Scientist: The target is a bacterial DNA-binding transcriptional regulator of the GntR family: MTGAAAARPRGAGSHGSAPETVREALRVSISSGELAPGSQLRQDELAERFGTSRIPVREALRQLEAEGFVTFLPNRGAVVSDLSIDEVIELLEIRIALECHALRLAIPAMGESDLEEAKAILQSYDEEPDPAKWGTFNWKFHEMLYIPCNRPRLLSMIEANYGHVSRFTRTLVSRAAGKERPQREHYHLLELCRDGQIEKAVRLLREHIVETQKTLRSAQRHAARDLGSGG

The starting design is a 78-residue minibinder: GETEDERLHRELEEAAARYVSFAVRSKQAIAEVEERLARAGGEEAEELQRELFRLQDELFKANREFLAYLQDYMDRRF

The two are predicted to dock like this:
């Protein structure tokens, strides 16, 4: 009843919002890569971190499990989920459906200020020397193009779907190719949007995603043959 | 002959194939250890538990590394 831990301080007057606050903060930490696959998500540590009890933390973790960000392992408790190639392929299919639809709705609704904001993001990306940050600019540009669709639920679904793979935005490496090709394609896409070329813009976006899917499916087929069928 | 884009595409394709093969074998090994652990006790159970954690950690690491390559590949192409 007056259990101090039921905790008026942590609730700050909003017990109904605490699980959602924890869920969103963890989702962001997982999507940013701060919490890597396999990281343990201990309820007591999270409760302390968020200034709350374990109950809203547990609720948040169950919601994240339902969303695919968290897995409960019998011997380790809650951990950040990994993501199989089958799951990546499905996420790319969902991405095509949602983002192409959002772009199709957005282009007729774009004003000059929307186009100027998107261009400013590309210019900031041009000036960013750290490859670990390029993925963030890439996503900001694409997301900016969808905002004029004015469909909050669709945008939320797009962001959630992107969050499943965005956690690996850090570059592992010395890449021989720079950002010149993606930036050239981005400026081309922006020009198509400015000119109202809806189906050409949607096709360009779709084609880039489909190419990646085909590569992953090919790799899956080759690996399956190597492991089992004796080719 | 080969363009830089073609090289990067081939490198991703090879990395994905290696990851898929590794992931399948790792999951099979994990399942075998879990099955033995369910029937083991004492010192054998402790050894099997350590092996299970090692296998799980290796698979999580491989997944993280592959997904980083995939995201970087996508960002560099579009």
């Amino acid at each position: 009843m007056t259990g101090a831990a039921a905790a008026r301080p942590r609730g700050a007057g909003s017990h109904g919002s605490a699980p959602e606050t924890v869920r969103e903060a963890l989702r962001v930490s997982i999507s940013s890569g701060e919490l890597a696959p396999g990281s343990q998500l201990r309820q007591d540590e999270l409760a302390e971190r968020f200034g709350t009890s374990r109950i809203p933390v547990r609720e948040a973790l169950r919601q994240l499990e339902a969303e695919g960000f968290v897995t409960f392992l019998p011997n380790r408790g809650a951990v950040v989920s990994d993501l199989s190639i089958d799951e990546v392929i499905e996420l790319l299919e969902i991405r095509i459906a949602l983002e192409c639809h959002a772009l199709r709705l957005a282009i007729p609704a774009m004003g000059e200020s929307d186009l100027e904001e998107a261009k400013a993001i590309l210019q900031s990306y041009d000036e960013e020397p750290d490859p670990a940050k390029w993925g963030t600019f890439n996503w900001k540009f694409h997301e900016m193009l969808y905002i004029p669709c004015n469909r909050p639920r669709l945008l939320s679904m797009i962001e959630a779907n992107y969050g499943h793979v965005s956690r690996f935005t850090r570059t592992l490496v010395s890449r021989a190719a720079g950002k010149e090709r993606p930036q050239r394609e981005h400026y081309h896409l922006l020009e198509l949007c400015r000119d109202g070329q809806i189906e050409k813009a949607v096709r360009l976006l779709r084609e880039h995603i489909v190419e990646t899917q085909k590569t992953l499916r090919s790799a899956q087929r080759h690996a399956a043959r190597d492991l089992g069928s004796g080719g | 002959g080969e363009t830089e884009d073609e090289r990067l595409h081939r490198e991703l394709e090879e990395a994905a194939a290696r990851y898929v093969s590794f992931a399948v074998r790792s999951k099979q090994a994990i399942a075998e250890v879990e099955e033995r652990l369910a029937r083991a006790g004492g010192e054998e159970a402790e050894e099997l538990q350590r092996e299970l954690f090692r296998l799980q950690d290796e698979l999580f690491k491989a997944n993280r590394e592959f997904l980083a390559y995939l995201q970087d590949y996508m960002d560099r192409r579009f």

Where do they meet?

Colleague: Every structure and outcome here is computed, with no binding measurements involved. The binder's first helix lies against target I85, T215 and A219. Its second runs from target N75 and R76 past F168 to L92, and the binder's terminal F78 sits among target H142, L189, L204 and L205.

Scientist: How does a candidate with F53L and A68P bind compared with the starting design?

Colleague: Far more weakly, by prediction, and with no reliable pose. Binder F53 originally rests on target N75 and R76, and A68 on target F168 and L172. Proline may disrupt the second helix, though the two replacements aren't separated.

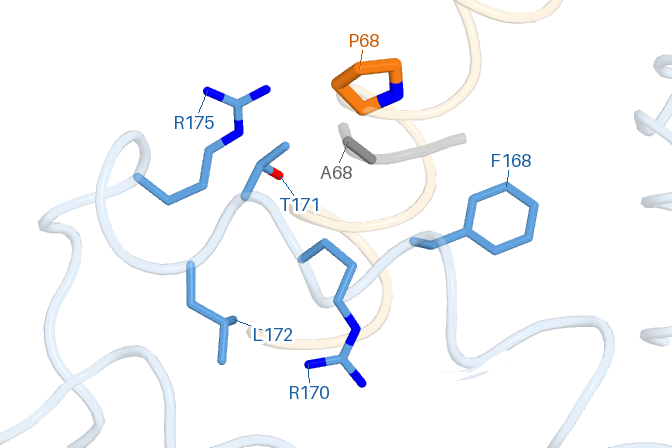
A68P near target F168 and L172, with the old side chain gray, the new one orange and target residues blue. Each close-up shows one of several predicted models, with close polar atoms joined by dashes; some don't hold up in repeat predictions, and the text doesn't count them.

Scientist: Would switching to Y69N and F78H improve on the working design?

Colleague: No, the prediction is a large setback, with no dependable placement. Binder Y69 loses the ring that meets target R175, and F78 becomes polar in a pocket lined with target leucines. Either could hurt.

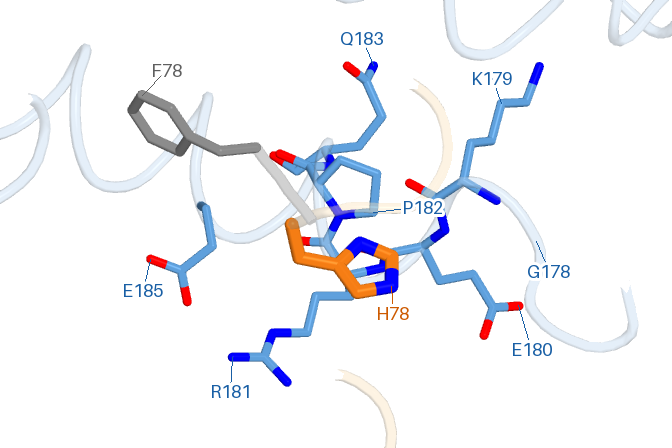
F78H overlaid on the earlier pose, near target P182 and E185.

Scientist: Do D5I and M74L enhance affinity?

Colleague: No, predicted affinity falls sharply, and the pose is uncertain. Isoleucine cannot keep binder D5's salt bridge to target R181. Branched leucine may also fit against target L92 and T212 less well than flexible methionine.

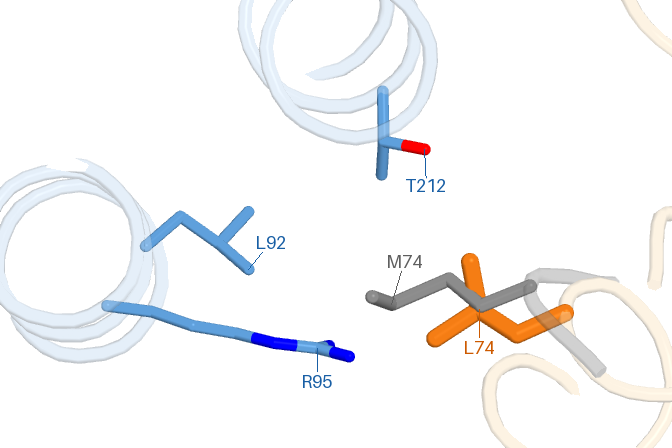
M74L overlaid on the earlier pose, near target L92 and T212.

Scientist: How do Q49E and D72Q alter the interaction?

Colleague: They leave it about the same in the prediction. Binder position 49 lets go of target N75, which binder L52 and Q56 pick up. Position 72 trades target R175 for V173 and S174, hydrogen-bonding to the latter's backbone. Gains and losses may cancel, and the starting design stays.

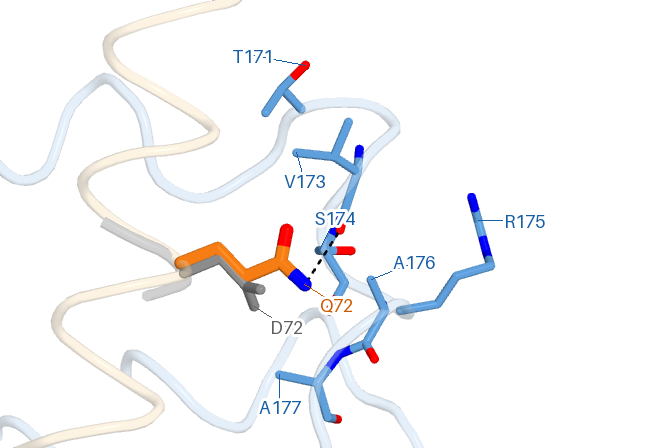
D72Q beside target V173, S174 and R175.

Scientist: Is a candidate with L12F and K at position 13, that is E13K, worse at binding?

Colleague: No, it is predicted to be better. Binder L12 has no steady contact, whereas phenylalanine reaches target T212, T215 and L216. K13 still touches target T215 but loses glutamate's hydrogen bond to S218. The ring's added packing is a plausible cause, though it isn't isolated. Both replacements enter the working design.

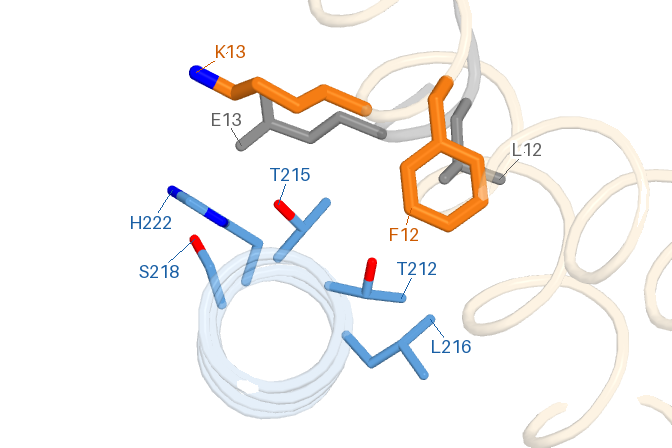
L12F and E13K beside target T212, T215, L216 and S218.

Scientist: How does a candidate adding A23E and V24Y compare?

Colleague: It is expected to bind much more tightly. Binder A23 makes no lasting contact, but glutamate lies against target S84 and I85 and hydrogen-bonds to the I85 backbone. Where binder V24 meets only target L227, tyrosine also covers A223 and A224. The longer side chains seem to bridge empty space, and both are carried forward.

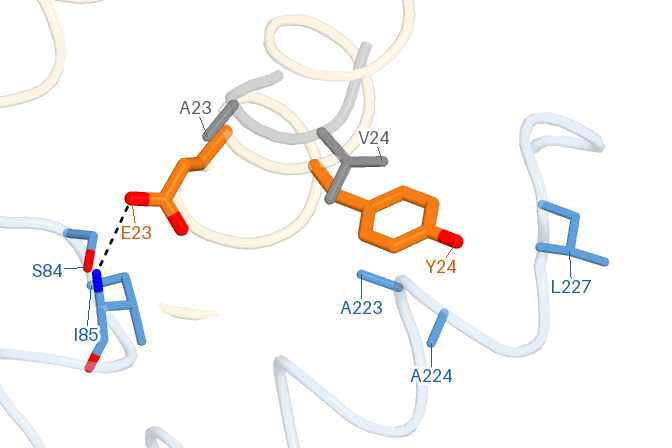
A23E and V24Y beside target S84, I85, A223, A224 and L227.

Scientist: Would H9F with V20F be an improvement?

Colleague: No, a major predicted setback, without a trustworthy pose. Binder H9 lies against target E211, and V20 fits among target I85, A219 and Q220. Phenylalanine might be too nonpolar for the first spot or too bulky for the second.

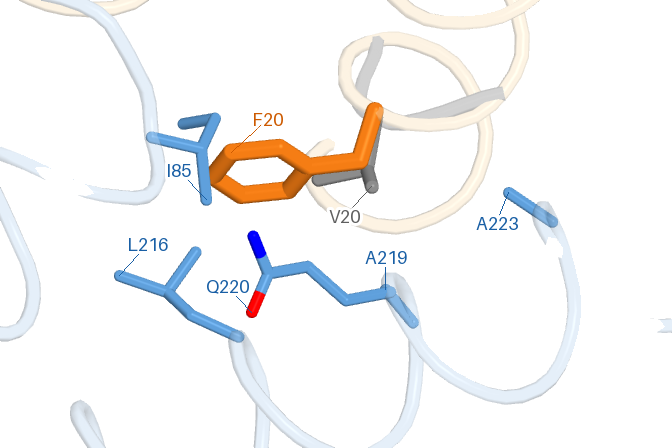
V20F overlaid on the earlier pose, near target I85, A219 and Q220.

Scientist: Is affinity enhanced by Y19M and F78M?

Colleague: No, computed affinity is diminished. Binder M19 only grazes target I85, where tyrosine packs against it. M78 keeps phenylalanine's pocket partners and its backbone hydrogen bonds to target H142 and H186, adding one to N138. Weaker packing at 19 could be responsible, or methionine may fill the pocket less snugly.

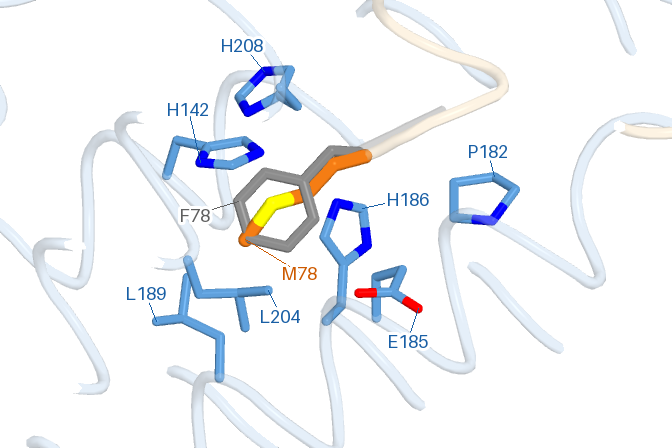
F78M among target H142, H186, L189 and L204.

Scientist: What do Y19F and M74Q do to the interaction?

Colleague: They greatly weaken it in the model. Binder F19 still meets target I85, but Q74 keeps only target T212, giving up methionine's L92 and I209. A polar amide probably suits that greasy patch poorly, although the lost tyrosine hydroxyl could matter too.

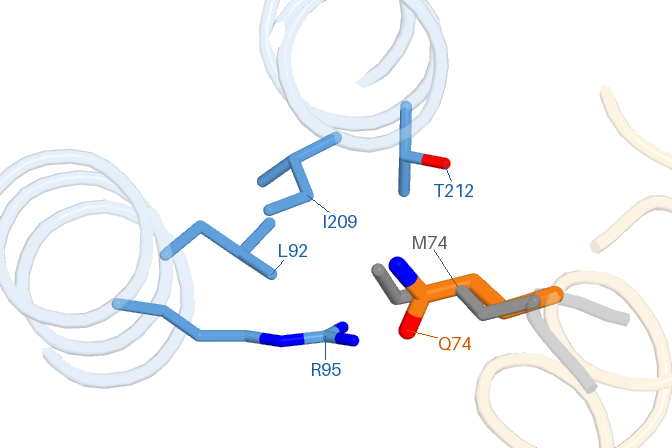
M74Q beside target L92, I209 and T212.

Scientist: Do K13L and R77Q make binding worse?

Colleague: Yes, far worse by prediction, and no convincing pose emerges. Binder K13 rests on target T215, and R77 forms a salt bridge with target E211. Both positive charges disappear, and neutral glutamine cannot supply that bridge.

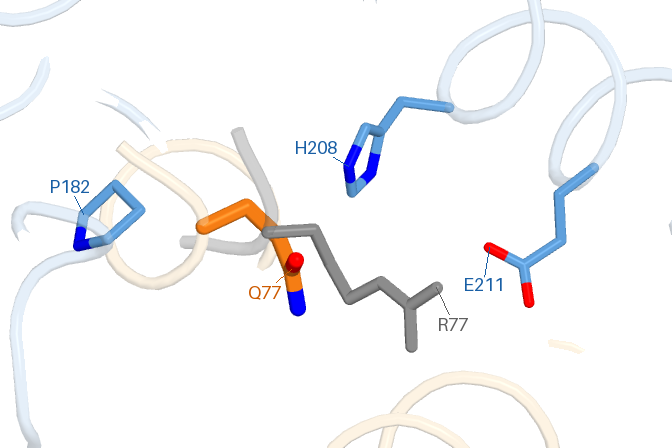
R77Q overlaid on the earlier pose, near target H208 and E211.

Scientist: How does a candidate with F12Q and binder R76Y bind?

Colleague: Much more weakly, the prediction says. Binder Q12 loses target L216 and just brushes T212 and T215. Binder Y76 leaves target K179 for V173, A177, R181 and P182. Those new contacts may be too little to offset losing the ring at 12.

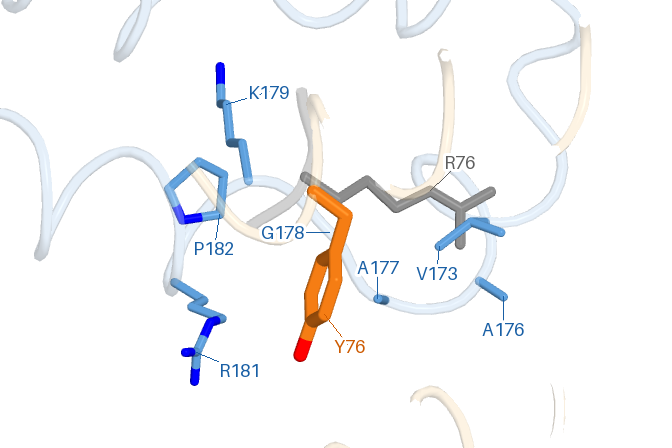
Binder R76Y beside target V173, K179, R181 and P182.

Scientist: Would moving to F66P and R77H help?

Colleague: No, it is a large computed setback, with the pose unresolved. Proline removes the binder ring lying on target I85 and L216 and probably distorts the helix. Histidine, shorter and mostly neutral, is unlikely to keep binder R77's bridge to target E211.

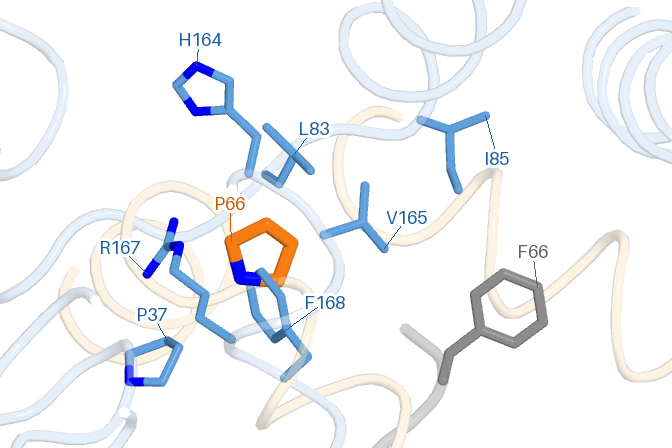
F66P overlaid on the earlier pose, near target L83, I85 and F168.

Scientist: Do F12T and Q56F raise affinity?

Colleague: No, expected affinity drops steeply, and the binder has no clear placement. Threonine is probably too short to span target T212, T215 and L216 as F12 does. Phenylalanine's side chain cannot make binder Q56's hydrogen bond to target R76.

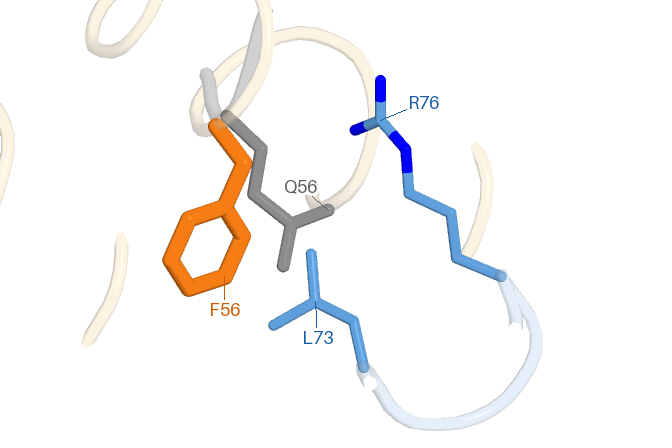
Q56F overlaid on the earlier pose, near target L73 and R76.

Scientist: How is the interaction altered by H9F with R25H?

Colleague: It is predicted to be greatly diminished, again without a reliable pose. Binder R25 only skims target G230, so suspicion falls on swapping polar H9 for phenylalanine beside target E211. Still, H9F never appears alone.

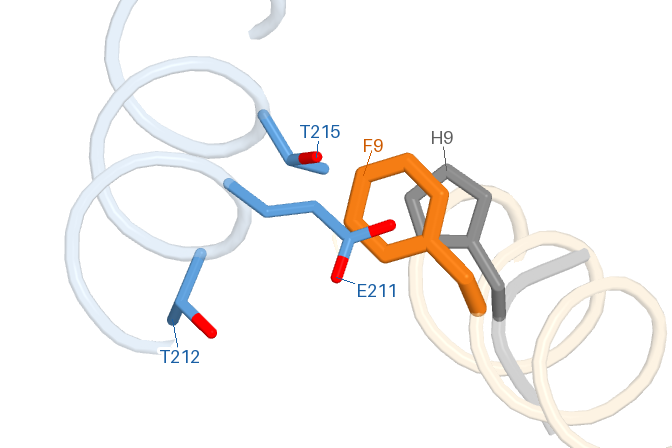
H9F overlaid on the earlier pose, near target E211 and T215.

Scientist: Is H9L with V20F worse than the working design?

Colleague: Yes, much worse in the prediction. Binder L9 keeps touching target E211, and F20 adds target L216 to valine's partners. But binder E23 loses its packing and hydrogen bond with target I85, and binder D57 loses its salt bridge to target R76. The larger ring may shift the binder, though leucine could contribute.

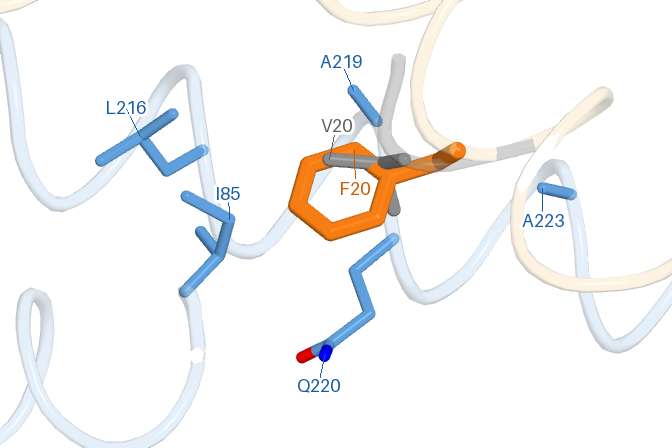
V20F among target I85, L216, A219 and Q220.

Scientist: How does a candidate with F53W and L70V bind?

Colleague: Far more weakly, as modelled. Binder F53 packs against target N75 and R76, with a backbone hydrogen bond to R76, whereas tryptophan hardly reaches R76. Binder D57's salt bridge goes too. Position 70 makes only glancing contact either way, so a poorly fitting tryptophan seems plausible, but valine may also weaken the helix.

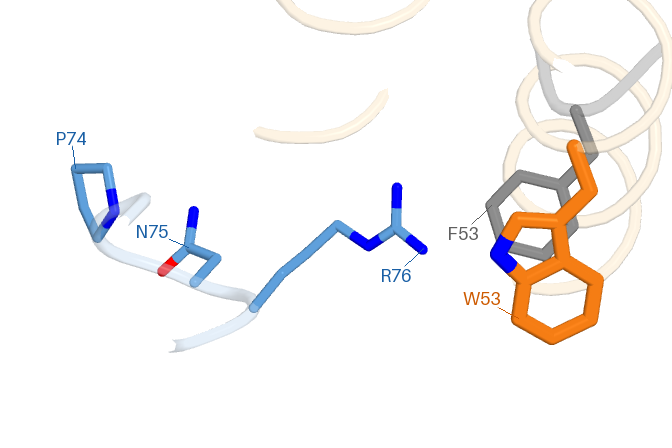
F53W beside target P74, N75 and R76.

Scientist: Which design comes out best overall?

Colleague: The one carrying L12F, E13K, A23E and V24Y, predicted to bind far better than the start, with a confidently modelled interface: GETEDERLHREFKEAAARYVSFEYRSKQAIAEVEERLARAGGEEAEELQRELFRLQDELFKANREFLAYLQDYMDRRF

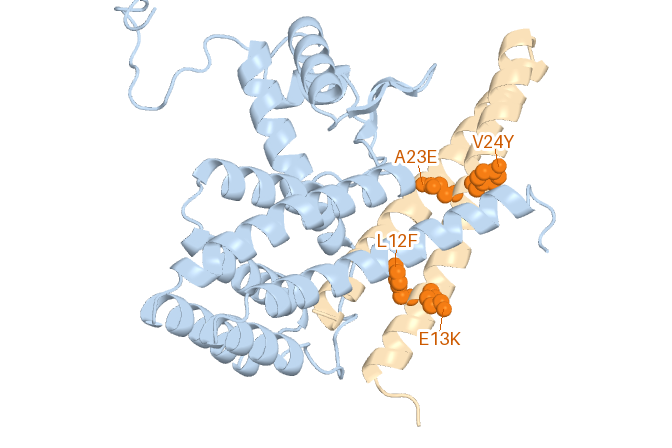
The final complex, target pale blue and binder pale orange, with side chains that differ from the start as orange spheres.

Scientist: What does this target want from a binder?

Colleague: Replacements come in pairs, so each position's role is an inference. On the binder's first helix, the predictions favor aromatic rings at 12, against target T212, T215 and L216, and at 24, against target A223, A224 and L227. They also favor glutamate at 23, reaching the target I85 backbone, with compact valine at 20 and histidine at 9.

On the second helix, they favor keeping binder F53, Q56 and D57 around target R76, F66 on target I85 and L216, methionine at 74 against target L92 and I209, and arginine at 77 for target E211. Binder F78 belongs in the leucine-lined pocket.

They argue against prolines within the second helix, extra bulk at 20 or 53, polar side chains at 12, 74 or 78, and giving up the charge at 77.